Minibinder variants against the Catellatospora anti-sigma factor antagonist

The target is an anti-sigma factor antagonist from Catellatospora, or possibly one domain of it.

Target sequence: MSDSLAQVIVAEDRGRPVLRINGEVDMSNVDEVDEQLRSAAADTPSVLLDLTELGFLDSQGLRMIQRLADDNREKGKAMVVIAPESSVVGSLLALTGMDKTVDVRQALPD

Starting binder: MTRLEKAFEYLKKNGTPIQQKIARLLERQIKSPDDLEDFFEIAIEQDNDDLFDALWEIAQREGGVDLDGIAEARRRARQ

Modelled complex:
Amino acid sequence: MSDSLAQVIVAEDRGRPVLRINGEVDMSNVDEVDEQLRSAAADTPSVLLDLTELGFLDSQGLRMIQRLADDNREKGKAMVVIAPESSVVGSLLALTGMDKTVDVRQALPD
Amino acid sequence: MTRLEKAFEYLKKNGTPIQQKIARLLERQIKSPDDLEDFFEIAIEQDNDDLFDALWEIAQREGGVDLDGIAEARRRARQ
């Protein structure tokens, strides 16, 4: 299946927008997901990206996350990724070392 | 079973504890030599020796990746 279904959801946590991705991200949909994330975050004061329910992420998806984090850092805009280490995506971020350059947390911050 | 699949099975069984963990996590992510190269780039960019070494073991057994080019890219990144 070359067209993996991913859904970008704008949710709210204590008045803050939270961007949540469900499903799977691979090279068949990564550009669309990237565009949706950037559009949803355009007017937010910071980015809270919740990957808790994301079931699959390939190398292109990892590059998407790193580019988004780098771009926000260049703008002085905070970005936090929620990905528990018990999840596949959280394990992948820890294993690759991306959690050293991307702010990855186990749960939504207070 | 492909050479790539055999390489992953070997590492899951015979690797160090960290290599076994890497193999179990990445066998679904890495289905081709191109995927191997993508993860090599990540390992180099992140200066992640454990990931690099595990990928190297897999790539040696798979045979389709330019390991000399990867080693050169690593040396340049470290300068």

Nothing here has been measured: all structures and effects on binding are model predictions.

The first mutant is L25E+F39G. Binder L25 rests on target S91, L92 and L95, and binder F39 on target S59 and L62. The predicted grip on the target loosens sharply, and the starting binder remains the working design. Neither new residue can be placed reliably. A charge facing leucines and the loss of an aromatic ring could each be costly, but their effects cannot be separated.

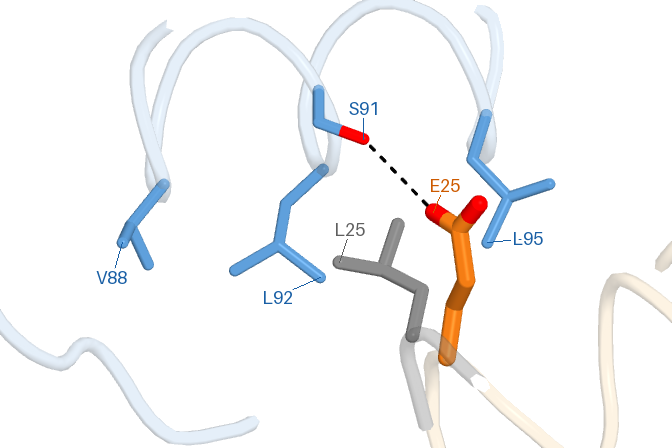
L25E near target V88, S91, L92 and L95, with the old side chain gray, the new one orange and target residues blue. In every panel, a dashed line is a polar contact in that particular model; only those that persist from model to model count as bonds in the text.

I22S+F39L changes binder I22, which lies against target L95, along with F39. The pair is predicted to reduce affinity greatly and is dropped. S22 only grazes L95, and L39 keeps target S59 but loses L62. Thinner nonpolar cover on these leucines probably outweighs a new contact between binder I42 and target R63.

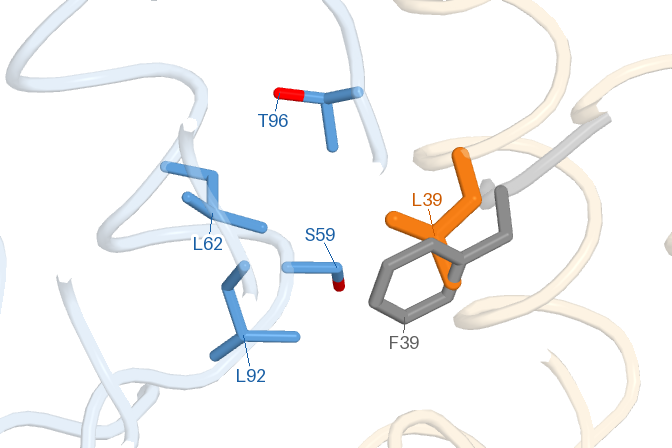
F39L with target S59, L62, L92 and T96.

In R28A+I42L, binder R28 starts against target F56, and I42 against target S59, L62 and T96. The mutant is expected to lower affinity and is not kept. A28 hardly reaches F56, L42 trades T96 for R63, and binder Q46 leaves target M98. Either the shorter reach at 28 or the altered branching at 42 could be responsible.

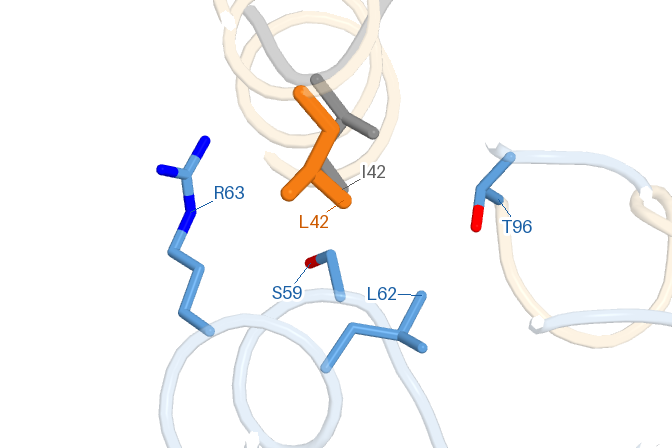
I42L with target S59, L62, R63 and T96.

Q46A replaces a binder glutamine that hydrogen-bonds to target Q66 and leans on M98. The modelled interaction is weaker than that of the working design, which stands. Alanine loses both contacts and only brushes target T96, G97 and K100, apparently gaining little in return.

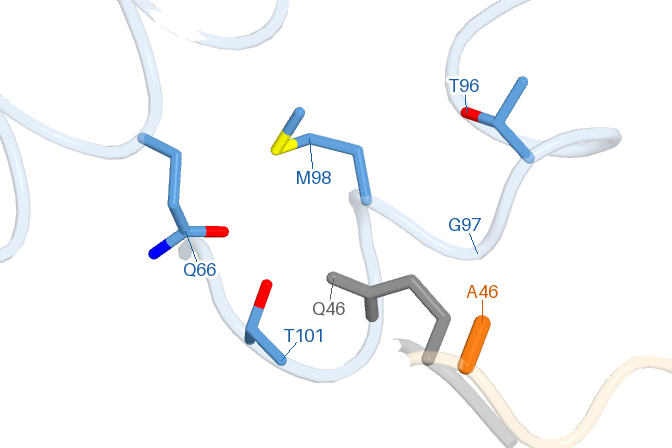
Q46A with target Q66, T96, G97, M98 and T101.

I70V alters a residue in the binder's fifth helix that has no lasting contact with the target. Predicted engagement remains steady, and the change is not adopted. Valine is equally detached, so the missing methyl group seems to matter little.

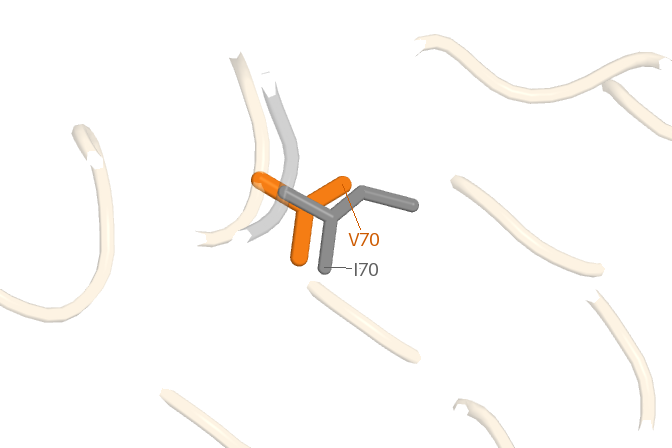
I70V, with no target residue near enough to show.

I22T returns to the second-helix binder residue that touches target L95. In silico, affinity improves, and this becomes the working design. Threonine still meets L95, perhaps because it keeps the branched shape and a methyl group that serine lacks. A backbone hydrogen bond appears between binder D38 and target R63, but it also appeared with R28A+I42L, so the contacts do not fully explain the gain.

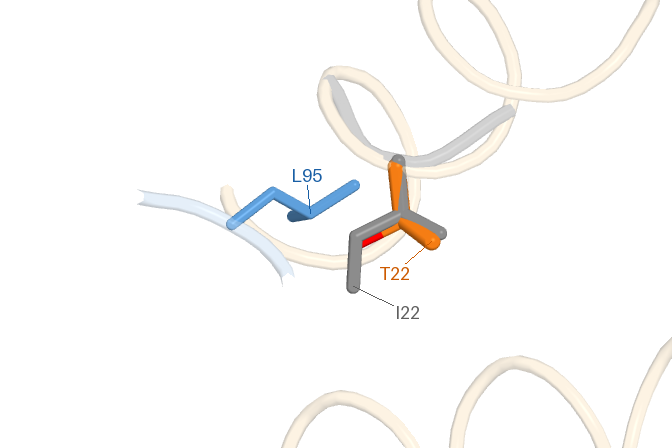
I22T with target L95.

Q46S replaces the binder glutamine, which now hydrogen-bonds to target Q66 and T101 and touches M98. The computed grip loosens greatly, so Q46 stays. Serine scarcely reaches target T96, and binder I42 loses its own contact there. Like alanine, serine seems to give up the glutamine's contacts without supplying a substitute.

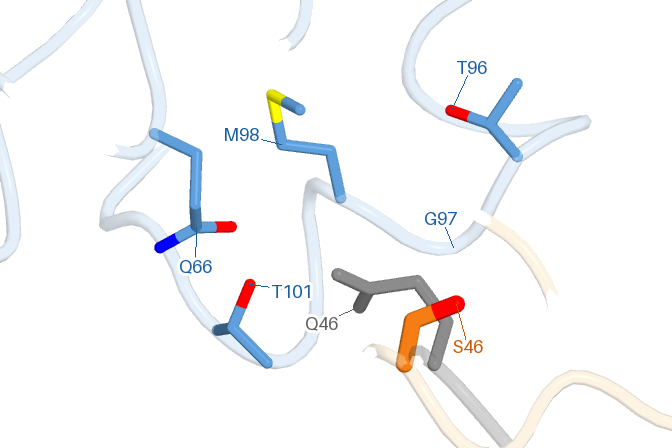
Q46S with target Q66, T96, G97, M98 and T101.

Q29S+N48S changes binder Q29, which sits against target F56 and L92, and N48, a loop residue hydrogen-bonded to the backbone of target L95 and T96. The pair is predicted to enhance affinity, and both changes join T22 in the working design. S29 touches F56 and D58 and bonds to the backbone of target L57, while S48 keeps the bond to L95. Binder R28 gains a salt bridge to target E24, and binder L51 reaches L95 as L25 leaves it. The shorter side chains may let the binder settle better, though neither can be credited alone.

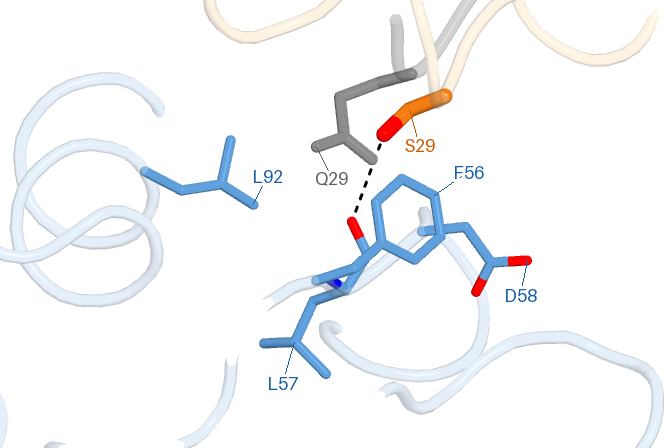
Q29S with target F56, L57, D58 and L92.

K31F+F39M combines a binder loop lysine that makes no stable target contact with the phenylalanine on target S59 and L62. It is expected to lower affinity and is set aside. F31 stays clear of the target and M39 keeps both contacts, but the hydrogen bonds from binder S29 to target L57 and binder D38 to target S59 disappear. Flexible methionine may brace this region less well than a ring, although K31F could also contribute.

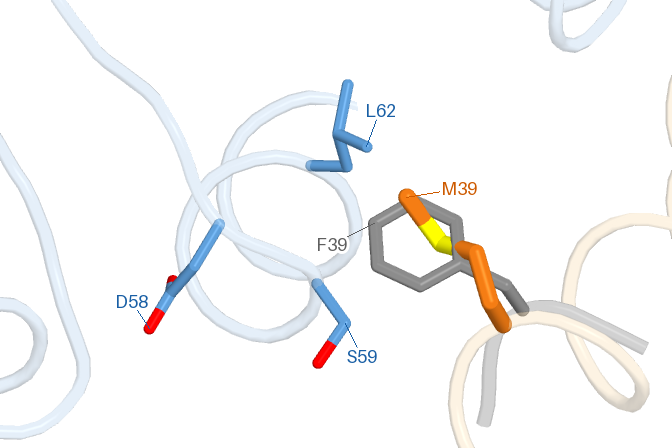
F39M with target D58, S59 and L62.

F39V+I42L changes two neighbors on the binder's third helix. Both touch target S59 and L62, and I42 now also meets T96 and M98. The modelled interaction is far weaker, and the working design stands. V39 only skims S59, while L42 exchanges S59 and M98 for R63. Binder D38 gains a salt bridge to R63, which apparently cannot offset the poorer packing.

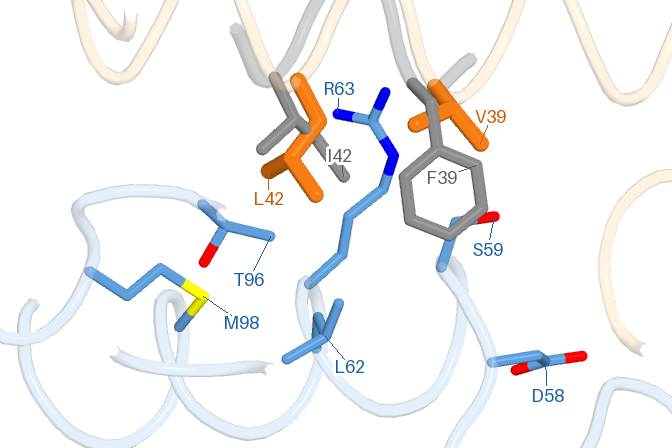
F39V+I42L with target D58, S59, L62, R63, T96 and M98.

E45D shortens a binder glutamate that forms a salt bridge with target R63. Engagement likely holds steady in the model, and E45 is retained. Aspartate makes the same bridge, as the long, flexible arginine can presumably reach either acid.

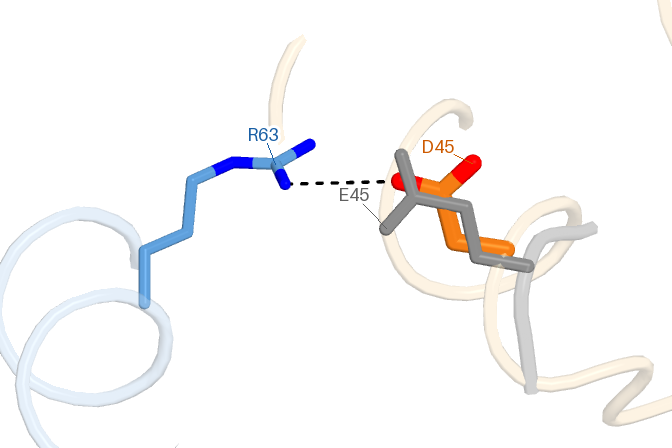
E45D with target R63.

E45R reverses the charge of that same partner of target R63. Computed affinity is on par with the working design, which again keeps E45. R45 makes no persistent target contact. The bridge therefore seems dispensable, perhaps because binder E41 can also pair with R63.

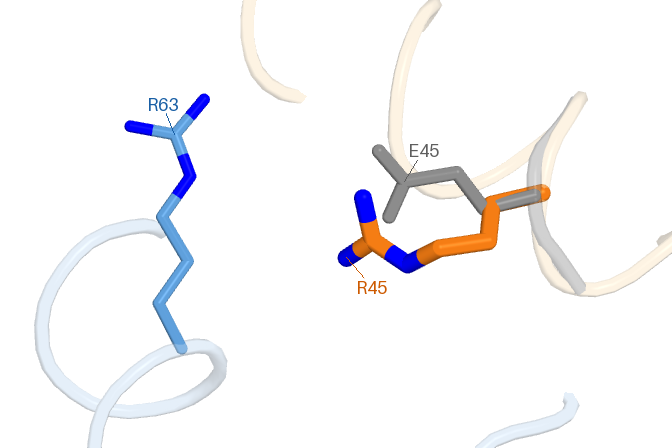
E45R with target R63.

R28S+I42F replaces the binder arginine on target E24 and F56 and the isoleucine on target S59, L62, T96 and M98. The predicted grip loosens severely, and neither change is kept. S28 touches F56 but loses the salt bridge. F42 swaps S59 for R63, and binder D38 loses its hydrogen bond to S59. The ring may be too bulky here, but the lost arginine is also a plausible cause.

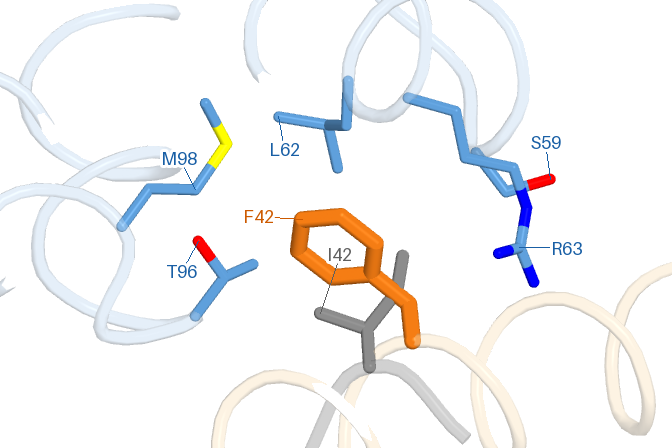
I42F with target S59, L62, R63, T96 and M98.

R28V changes only the binder arginine that pairs with target E24 and lies on F56. It is predicted to reduce affinity, so R28 stays. Valine still touches F56 but cannot pair with E24. Together with the alanine and serine mutants, this suggests that the position benefits from both length and positive charge.

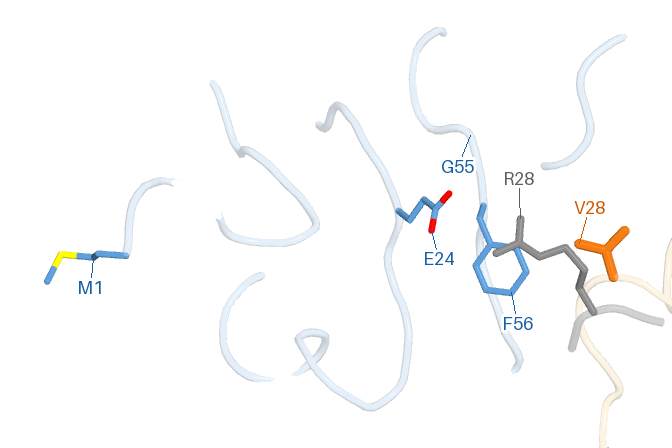
R28V with target M1, E24, G55 and F56.

S48I replaces the binder serine that bonds to the backbone of target L95. Affinity is expected to stay about the same, and S48 is retained. Isoleucine rests on target G97 instead. Binder L25 regains target L95, while binder I42 and Q46 lose target L62 and M98 respectively, so gains and losses may cancel.

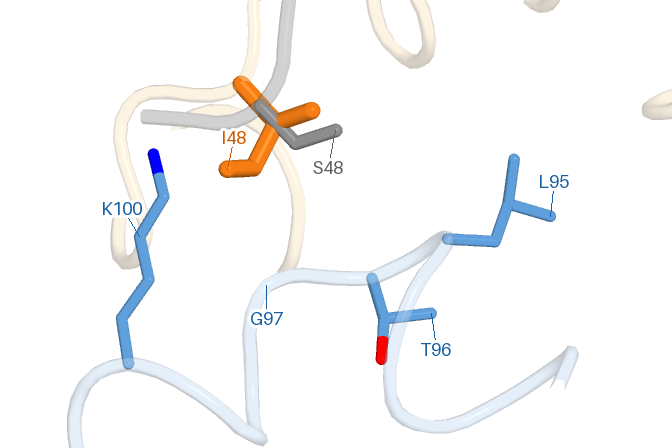
S48I with target L95, T96, G97 and K100.

Q46G removes the binder side chain that bonds to target Q66 and T101 and lies along T96, G97 and M98. The modelled interaction is stronger, and the change enters the working design. The G46 backbone hydrogen-bonds to target K100, and the backbone bond between binder D38 and target R63 returns. Glycine may allow a close approach or a backbone turn at this helix end that alanine and serine do not, though those were tested before Q29S+N48S was added.

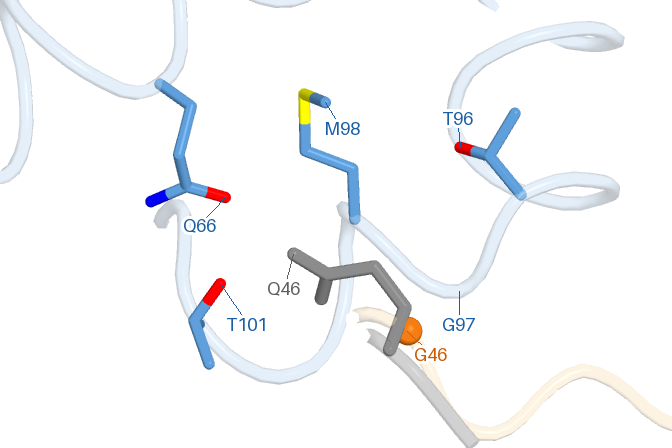
Q46G with target Q66, T96, G97, M98 and T101.

The best design overall is I22T+Q29S+Q46G+N48S. It is predicted to bind far better than the starting binder, and its interface is modelled with confidence.

Final binder: MTRLEKAFEYLKKNGTPIQQKTARLLERSIKSPDDLEDFFEIAIEGDSDDLFDALWEIAQREGGVDLDGIAEARRRARQ

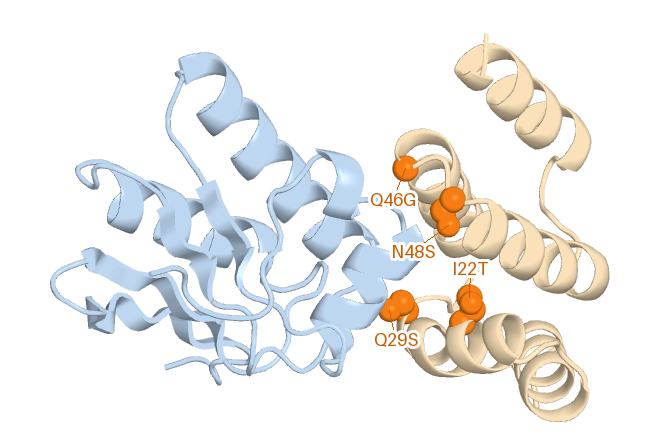
The final complex, with the target pale blue, the binder pale orange and side chains that differ from the start as orange spheres.

The predictions favor a binder that covers target S59, L62 and T96 with F39 and I42, and the helix around target S91 and L95 with T22, L25 and L51. Every mutant that alters 25, 39 or 42 fares worse, though always with a second change present. Around this core, they favor arginine at 28 for target E24 and F56, the serine pair at 29 and 48 for the backbone of target L57 and L95, and glycine at 46, whose backbone joins that of binder D47 in bonding to target K100. Binder D38 and E41 meet target S59 and R63 but were never varied. Position 45 tolerates either charge, 48 accepts isoleucine and 70 accepts valine. The predictions argue against short side chains at 28, alanine or serine at 46 and, less certainly, a charge at 25 or any reshaping of F39 and I42.